Mutations in a minibinder against a CarD-like transcriptional regulator

The target was a CarD-like transcriptional regulator from Bacillota.

Target sequence: MFSVGDNIIYGNHGICKIEGIQDMTIDSNTRPYYVLKPVFENSSTIYFPVGNETAEQKVRRILSLEEIYSLIREMPDEDTIWIENENERKESYKNILTGSDRSALVKLIKTLYLRDQDLKKTGKKLHVSDEKFLKDAEKTLYDEFVFVLDIKREEVIPFITEQIEINTKKQEEGDGIV

Starting sequence of the 74-residue minibinder: MKIVVKDIKSDLDGEVVILNKEFEVKDGNIYIIVTGAIVIDKDGKVYEDDIEVKLTVDKDTGDFTLTPIRKVKQ

All structures and binding outcomes described here came from a structure prediction model, and none was measured in an experiment.

The first variant combined the binder mutations V4H, F64Y and T65Y, and it was predicted to destabilize the complex. In the starting design, V4 on binder strand 1 lay against target T25 and paired with its backbone. On binder strand 8, F64 paired with the backbone of target Y47 and nestled among target M24, Y33 and Y47, while its neighbor T65 rested on target I46. Each replacement was larger than the original and may have crowded these paired strands. However, the variant could not be placed reliably on the target, and no single mutation could be blamed. The starting design remained the parent sequence, the best design so far and the basis for the next variant.

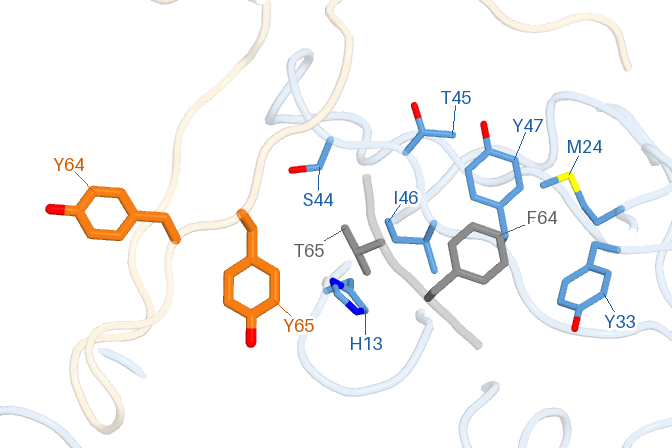
F64Y and T65Y are overlaid on the parent's pose near target H13, M24, Y33 and S44 to Y47, with old side chains in gray, new ones in orange and target residues in blue. Here and below, any dashes link polar atoms that lie close in one sampled model; the text follows the consensus of the predictions, so the two can differ.

With P68N alone, the modelled interaction got weaker. Binder P68, on strand 8, had only grazed target S43, yet the asparagine variant had no dependable binding position. So faint a contact did not explain the result. Proline restricts the backbone far more than asparagine does, so its value may have lain in shaping this part of the strand.

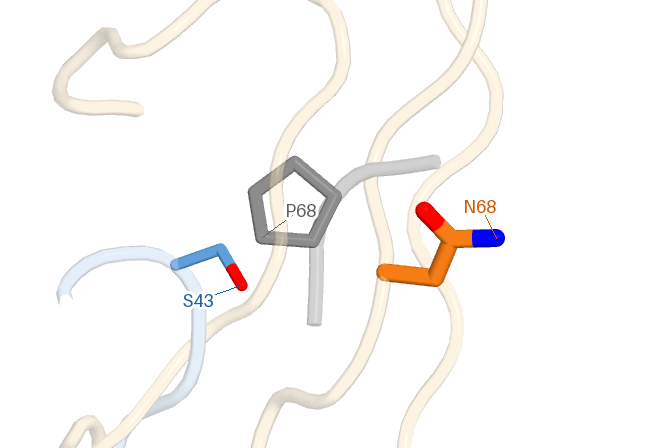
P68N is shown beside target S43, with the variant superimposed on the parent's pose.

Together, K2N, F64V and T67Q were predicted to diminish binding sharply. Binder K2, on strand 1, had formed backbone hydrogen bonds with target D27, and binder T67, on strand 8, had leaned on target S44 and hydrogen bonded to it. The variant's placement was too uncertain to reveal new contacts. Valine is hydrophobic but much shorter than phenylalanine, so it plausibly could not span target M24, Y33 and Y47, although the other mutations may have shared in the loss.

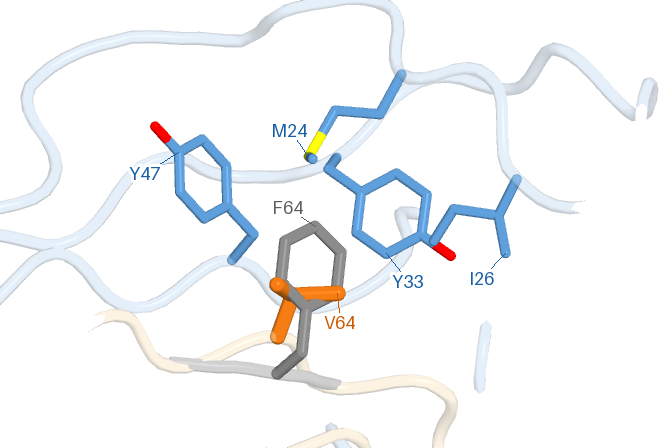
F64V is shown with target M24, I26, Y33 and Y47.

F64N, made by itself, was expected to hurt binding. It exchanged the binder's aromatic ring for a small polar amide, and no convincing bound arrangement emerged. Methionine and tyrosine side chains offer broad, largely nonpolar surfaces that suit a phenyl ring. Asparagine covers less of such a surface and is costly to remove from water, which probably accounted for the decline.

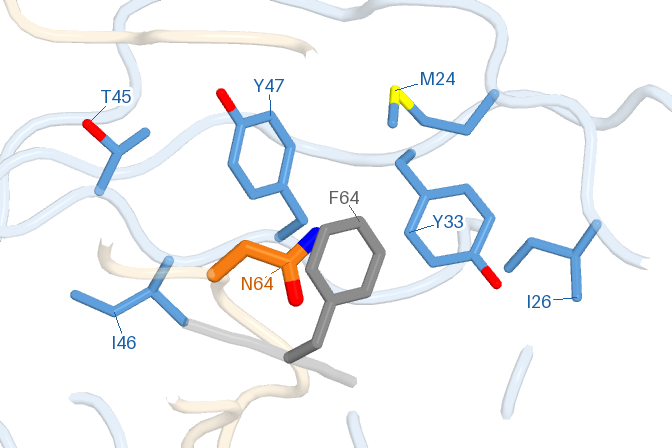
F64N is laid onto the parent's pose among target M24, I26, Y33, T45, I46 and Y47.

The next variant carried I3M, S10D and L66D, and its modelled interaction was weaker than the parent's. Binder I3, on strand 1, had only brushed target M24, T25 and I26, and binder S10, on strand 2, had hydrogen bonded to the backbone of target S43. Binder L66, on strand 8, had paired with the backbone of target T45 and lain against target Y47. A charged aspartate is a poor substitute for leucine on an aromatic surface, which made L66D a reasonable suspect. With simultaneous mutations and no trustworthy model of the complex, this remained an inference.

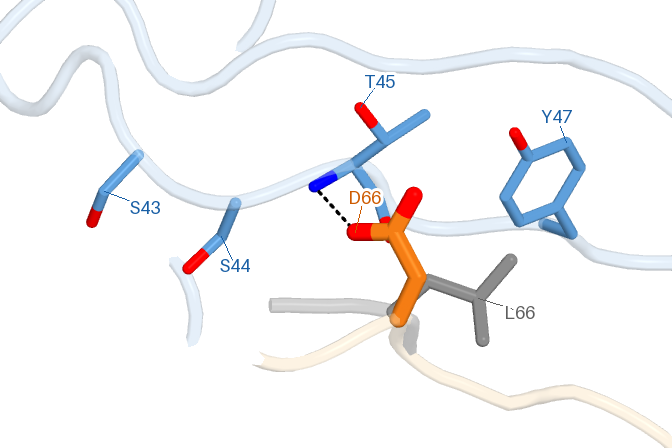
L66D is shown with target S43, S44, T45 and Y47.

V4E, D60R and D63N were predicted to destabilize the complex severely. Binder D63, on strand 8, had formed a salt bridge with target K58, hydrogen bonded to target Y10 and fitted against both Y10 and F48. Asparagine has a similar shape but lacks the charge needed for that bridge. D60R reversed a charge in a binder loop that had skimmed target T54, and V4E put a charge where valine had met target T25. Losing negative charge near target K58 may have mattered, but the variant had no well-defined position in which to check this.

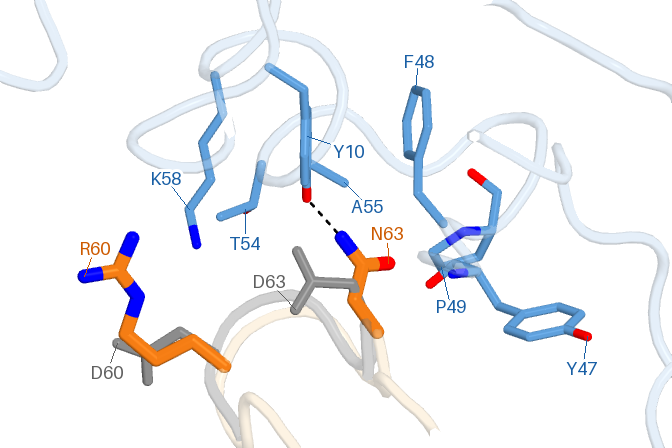
D63N and D60R appear with target Y10, Y47, F48, P49, T54, A55 and K58.

F64Y was then made on its own, and it was predicted to diminish binding. Tyrosine kept the ring that had sat among target M24, Y33 and Y47 and added only a hydroxyl, yet the binder could no longer be positioned with confidence. An aromatic ring was apparently not sufficient. The site may have lacked either room or a hydrogen bonding partner for the polar tip.

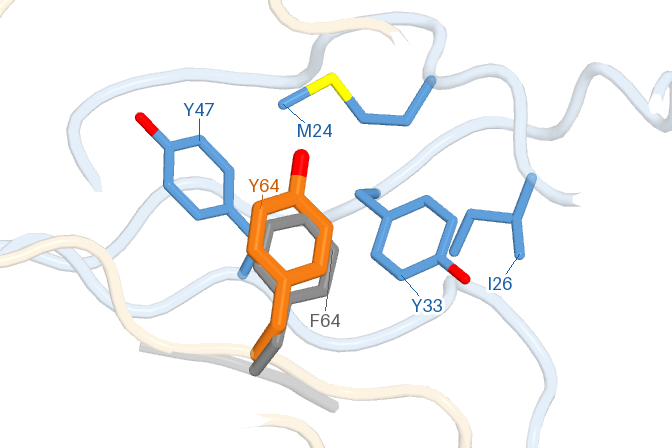
F64Y is shown among target M24, I26, Y33 and Y47.

The combination of K2H, T65V and P68L was expected to hurt. These binder positions had met target D27, I46 and, marginally, S43, respectively, and their new contacts could not be established. Valine is about the size of threonine but lacks its hydroxyl, and histidine could in principle make the same backbone bonds as lysine. Leucine removed the backbone restraint of proline, a possible cause that fitted the P68N result but was not isolated here.

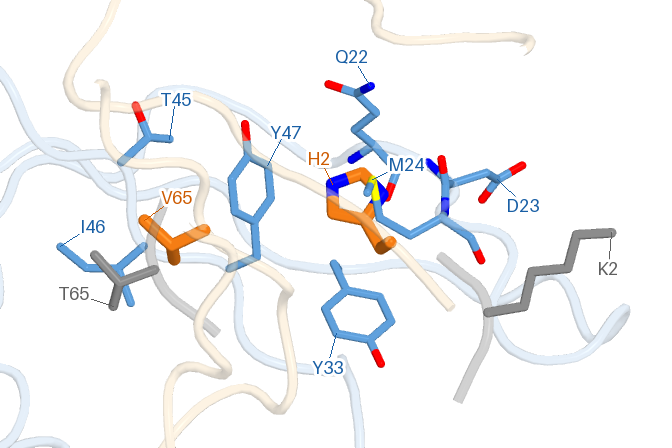
K2H and T65V are superimposed on the parent's pose, with target Q22, D23, M24, Y33, T45, I46 and Y47 drawn.

When K2E, D11K and T67I were introduced, the modelled interaction weakened. K2E placed a negative binder side chain near the negative target D27. D11K placed a positive one on binder strand 2, where aspartate had made glancing contact with target K37, N42 and S43. T67I removed the hydroxyl from a residue that had hydrogen bonded to target S44. Charge repulsion and a lost hydrogen bond were both plausible causes, but the predicted complex was too uncertain to confirm either.

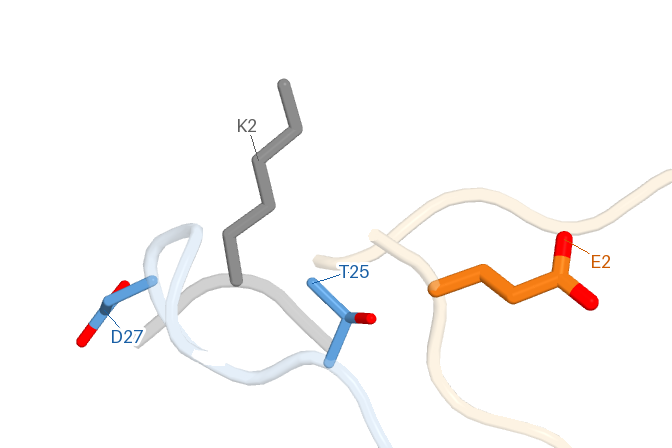
K2E is overlaid on the parent's pose beside target T25 and D27.

A variant with V4Q, F64I and T65Y was expected to hurt binding badly. It altered the binder's contacts with target T25, the target M24, Y33 and Y47 cluster, and target I46 at once, and it yielded no reliable binding mode. Isoleucine, like valine, branches close to the backbone and cannot supply a flat ring. Both appeared at position 64 in variants with large predicted losses, which suggested that shape mattered, although neither was tested alone. The parent sequence was still the starting design.

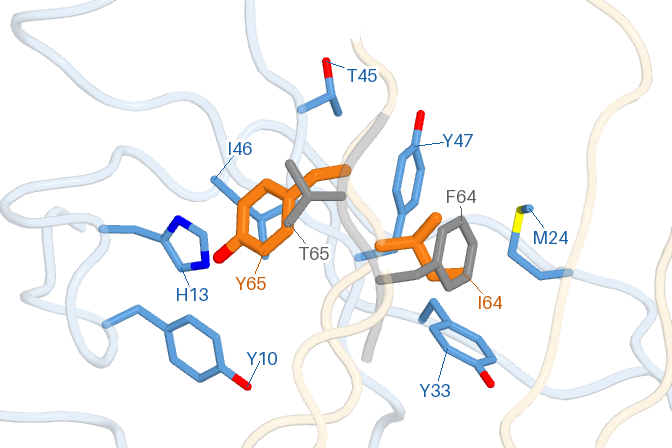
F64I and T65Y are laid onto the parent's pose with target Y10, H13, M24, Y33, T45, I46 and Y47.

The single mutation I32T was predicted to stabilize the complex. Position 32 lay on binder strand 5, and neither isoleucine nor threonine made lasting contact with the target. Elsewhere, binder I8 came to rest on target Q22, while binder T65 lost its contact with target I46. These shifts did not clearly explain the gain. Threonine is smaller and more polar but still suits a strand, so it may have acted indirectly through the binder's fold. I32T was carried forward in the new parent sequence.

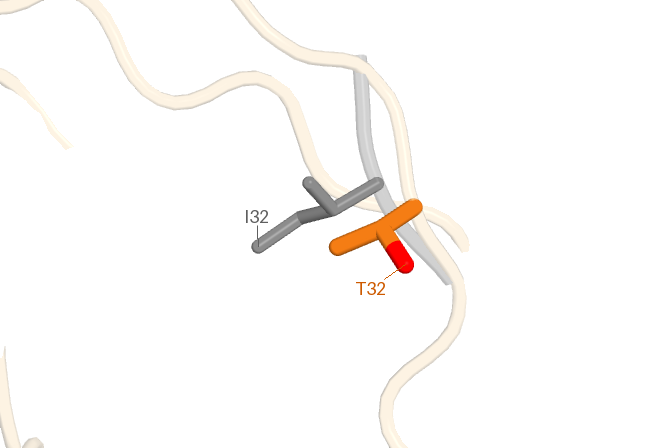
I32T is shown in close-up, with no target residue near enough to be drawn.

Adding D11S left predicted binding essentially unchanged. Binder D11 had been at the fringe of target K37 and S43, whereas serine formed a hydrogen bond to the backbone of target N42. Binder T65 also gained contacts with target H13 and I46. Added contacts thus did not guarantee a better design, perhaps because a hydrogen bond to a loop often just replaces one to water. The mutation was not kept.

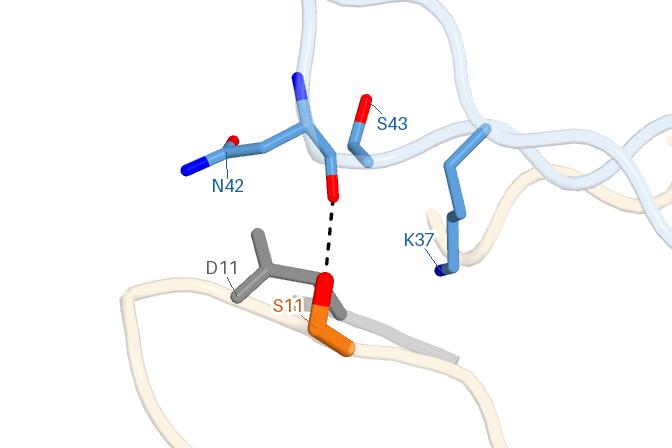
D11S is shown with target K37, N42 and S43.

P68L, now made alone on the I32T parent, was predicted to diminish binding greatly. The binder's proline had again been only in faint contact with target S43, and with leucine the binder found no clear place on the target. Both a polar and a hydrophobic replacement had now fared worse as single mutations. That pointed to the backbone geometry of proline as the likely requirement, since the contacts offered little explanation.

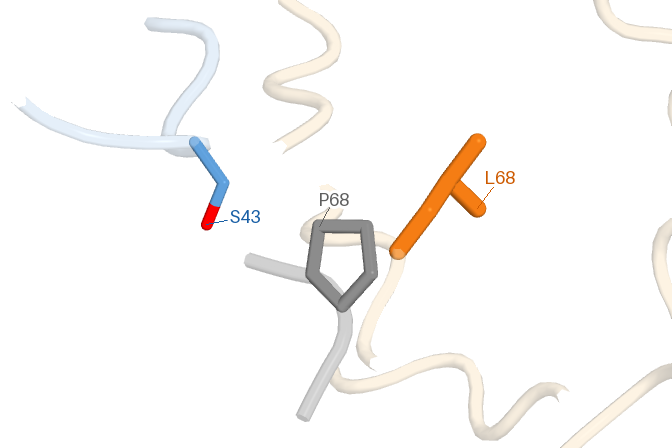
P68L is superimposed on the parent's pose next to target S43.

K9T, S10L and N20S together were predicted to boost binding substantially. On binder strand 2, K9 had scarcely reached target K37 and T45, whereas T9 made hydrogen bonds to them involving backbone atoms. Binder L10, like the serine in its parent, stayed at the margin of target K37, S43 and T45, and position 20 on binder strand 4 had no persistent target contact before or after.

The surrounding interface also shifted. Binder V5 settled against target M24 and Y47, and binder T65 against target H13. Binder I8 left target Q22 and Y47, and binder T67 stopped pressing on target S44 but kept its hydrogen bond. Threonine favors extended strands and may have helped seat strand 2, but the credit belonged to the set as a whole. All three mutations joined I32T in the parent sequence.

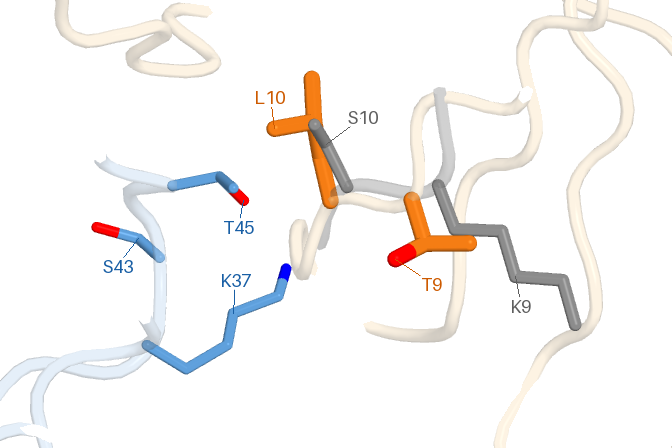
K9T and S10L appear with target K37, S43 and T45.

With K6E, D58G and L66S, the modelled interaction became much weaker. Binder position 6, on strand 1, stayed in marginal contact with target Q22. D58G, on binder strand 7, removed a salt bridge to target K58. Binder S66 kept the backbone pairing with target T45 but lost the contact that leucine had made with target Y47, and binder F64 lost its contact with target Y33. Backbone pairing apparently could not make up for the lost side-chain interactions, though their separate costs were unknown. The parent sequence was retained.

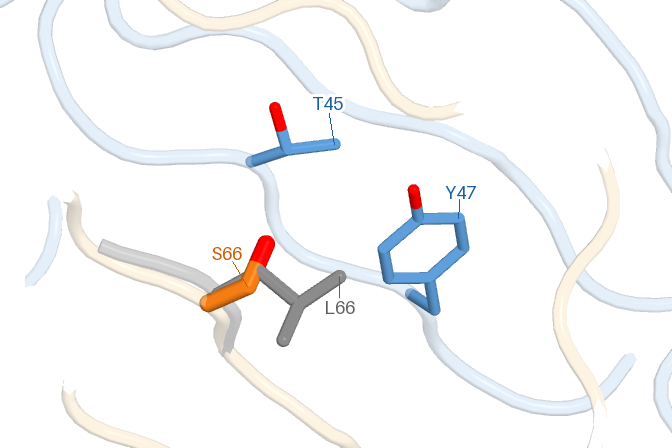
L66S is shown with target T45 and Y47.

The best design overall carried K9T, S10L, N20S and I32T. It was predicted to bind far better than the starting design, and its interface was modelled with confidence.

Final sequence: MKIVVKDITLDLDGEVVILSKEFEVKDGNIYTIVTGAIVIDKDGKVYEDDIEVKLTVDKDTGDFTLTPIRKVKQ

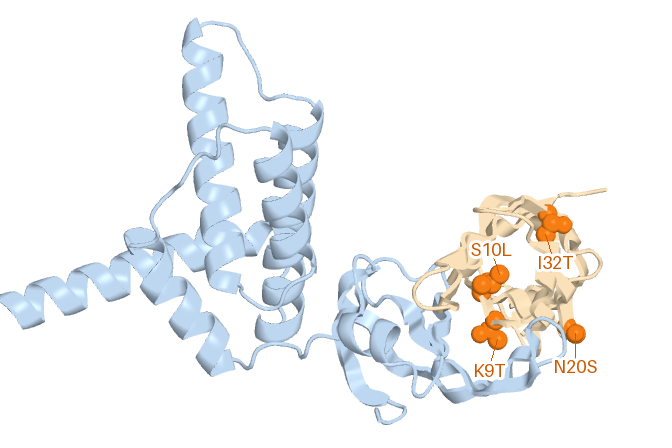
The whole final complex is shown with the target in pale blue, the binder in pale orange and the side chains changed by K9T, S10L, N20S and I32T as orange spheres.

Taken together, the predictions favored a binder that paired its strands with the target's backbone, joining binder positions 2 and 4 to target D27 and T25, and binder positions 64 and 66 to target Y47 and T45. They favored nonpolar side chains over the target's M24, Y33 and Y47 cluster, most clearly phenylalanine at binder position 64, supported by V5 and L66. Acidic residues at binder positions 58 and 63 complemented target K58, and at binder positions 4 and 67 valine suited target T25 and threonine suited target S44, although these positions were changed only in combinations. Proline was preferred at binder position 68 and threonine at 32 despite little or no direct contact, and T9, L10 and S20 were favored as a group.

The clearest changes to avoid were replacing binder P68 and putting a polar group at position 64, even the hydroxyl of tyrosine. With less certainty, the predictions also disfavored valine or isoleucine at 64, small polar or charged residues at 66, removing negative charge near target K58, and placing like charges beside target D27 or K37.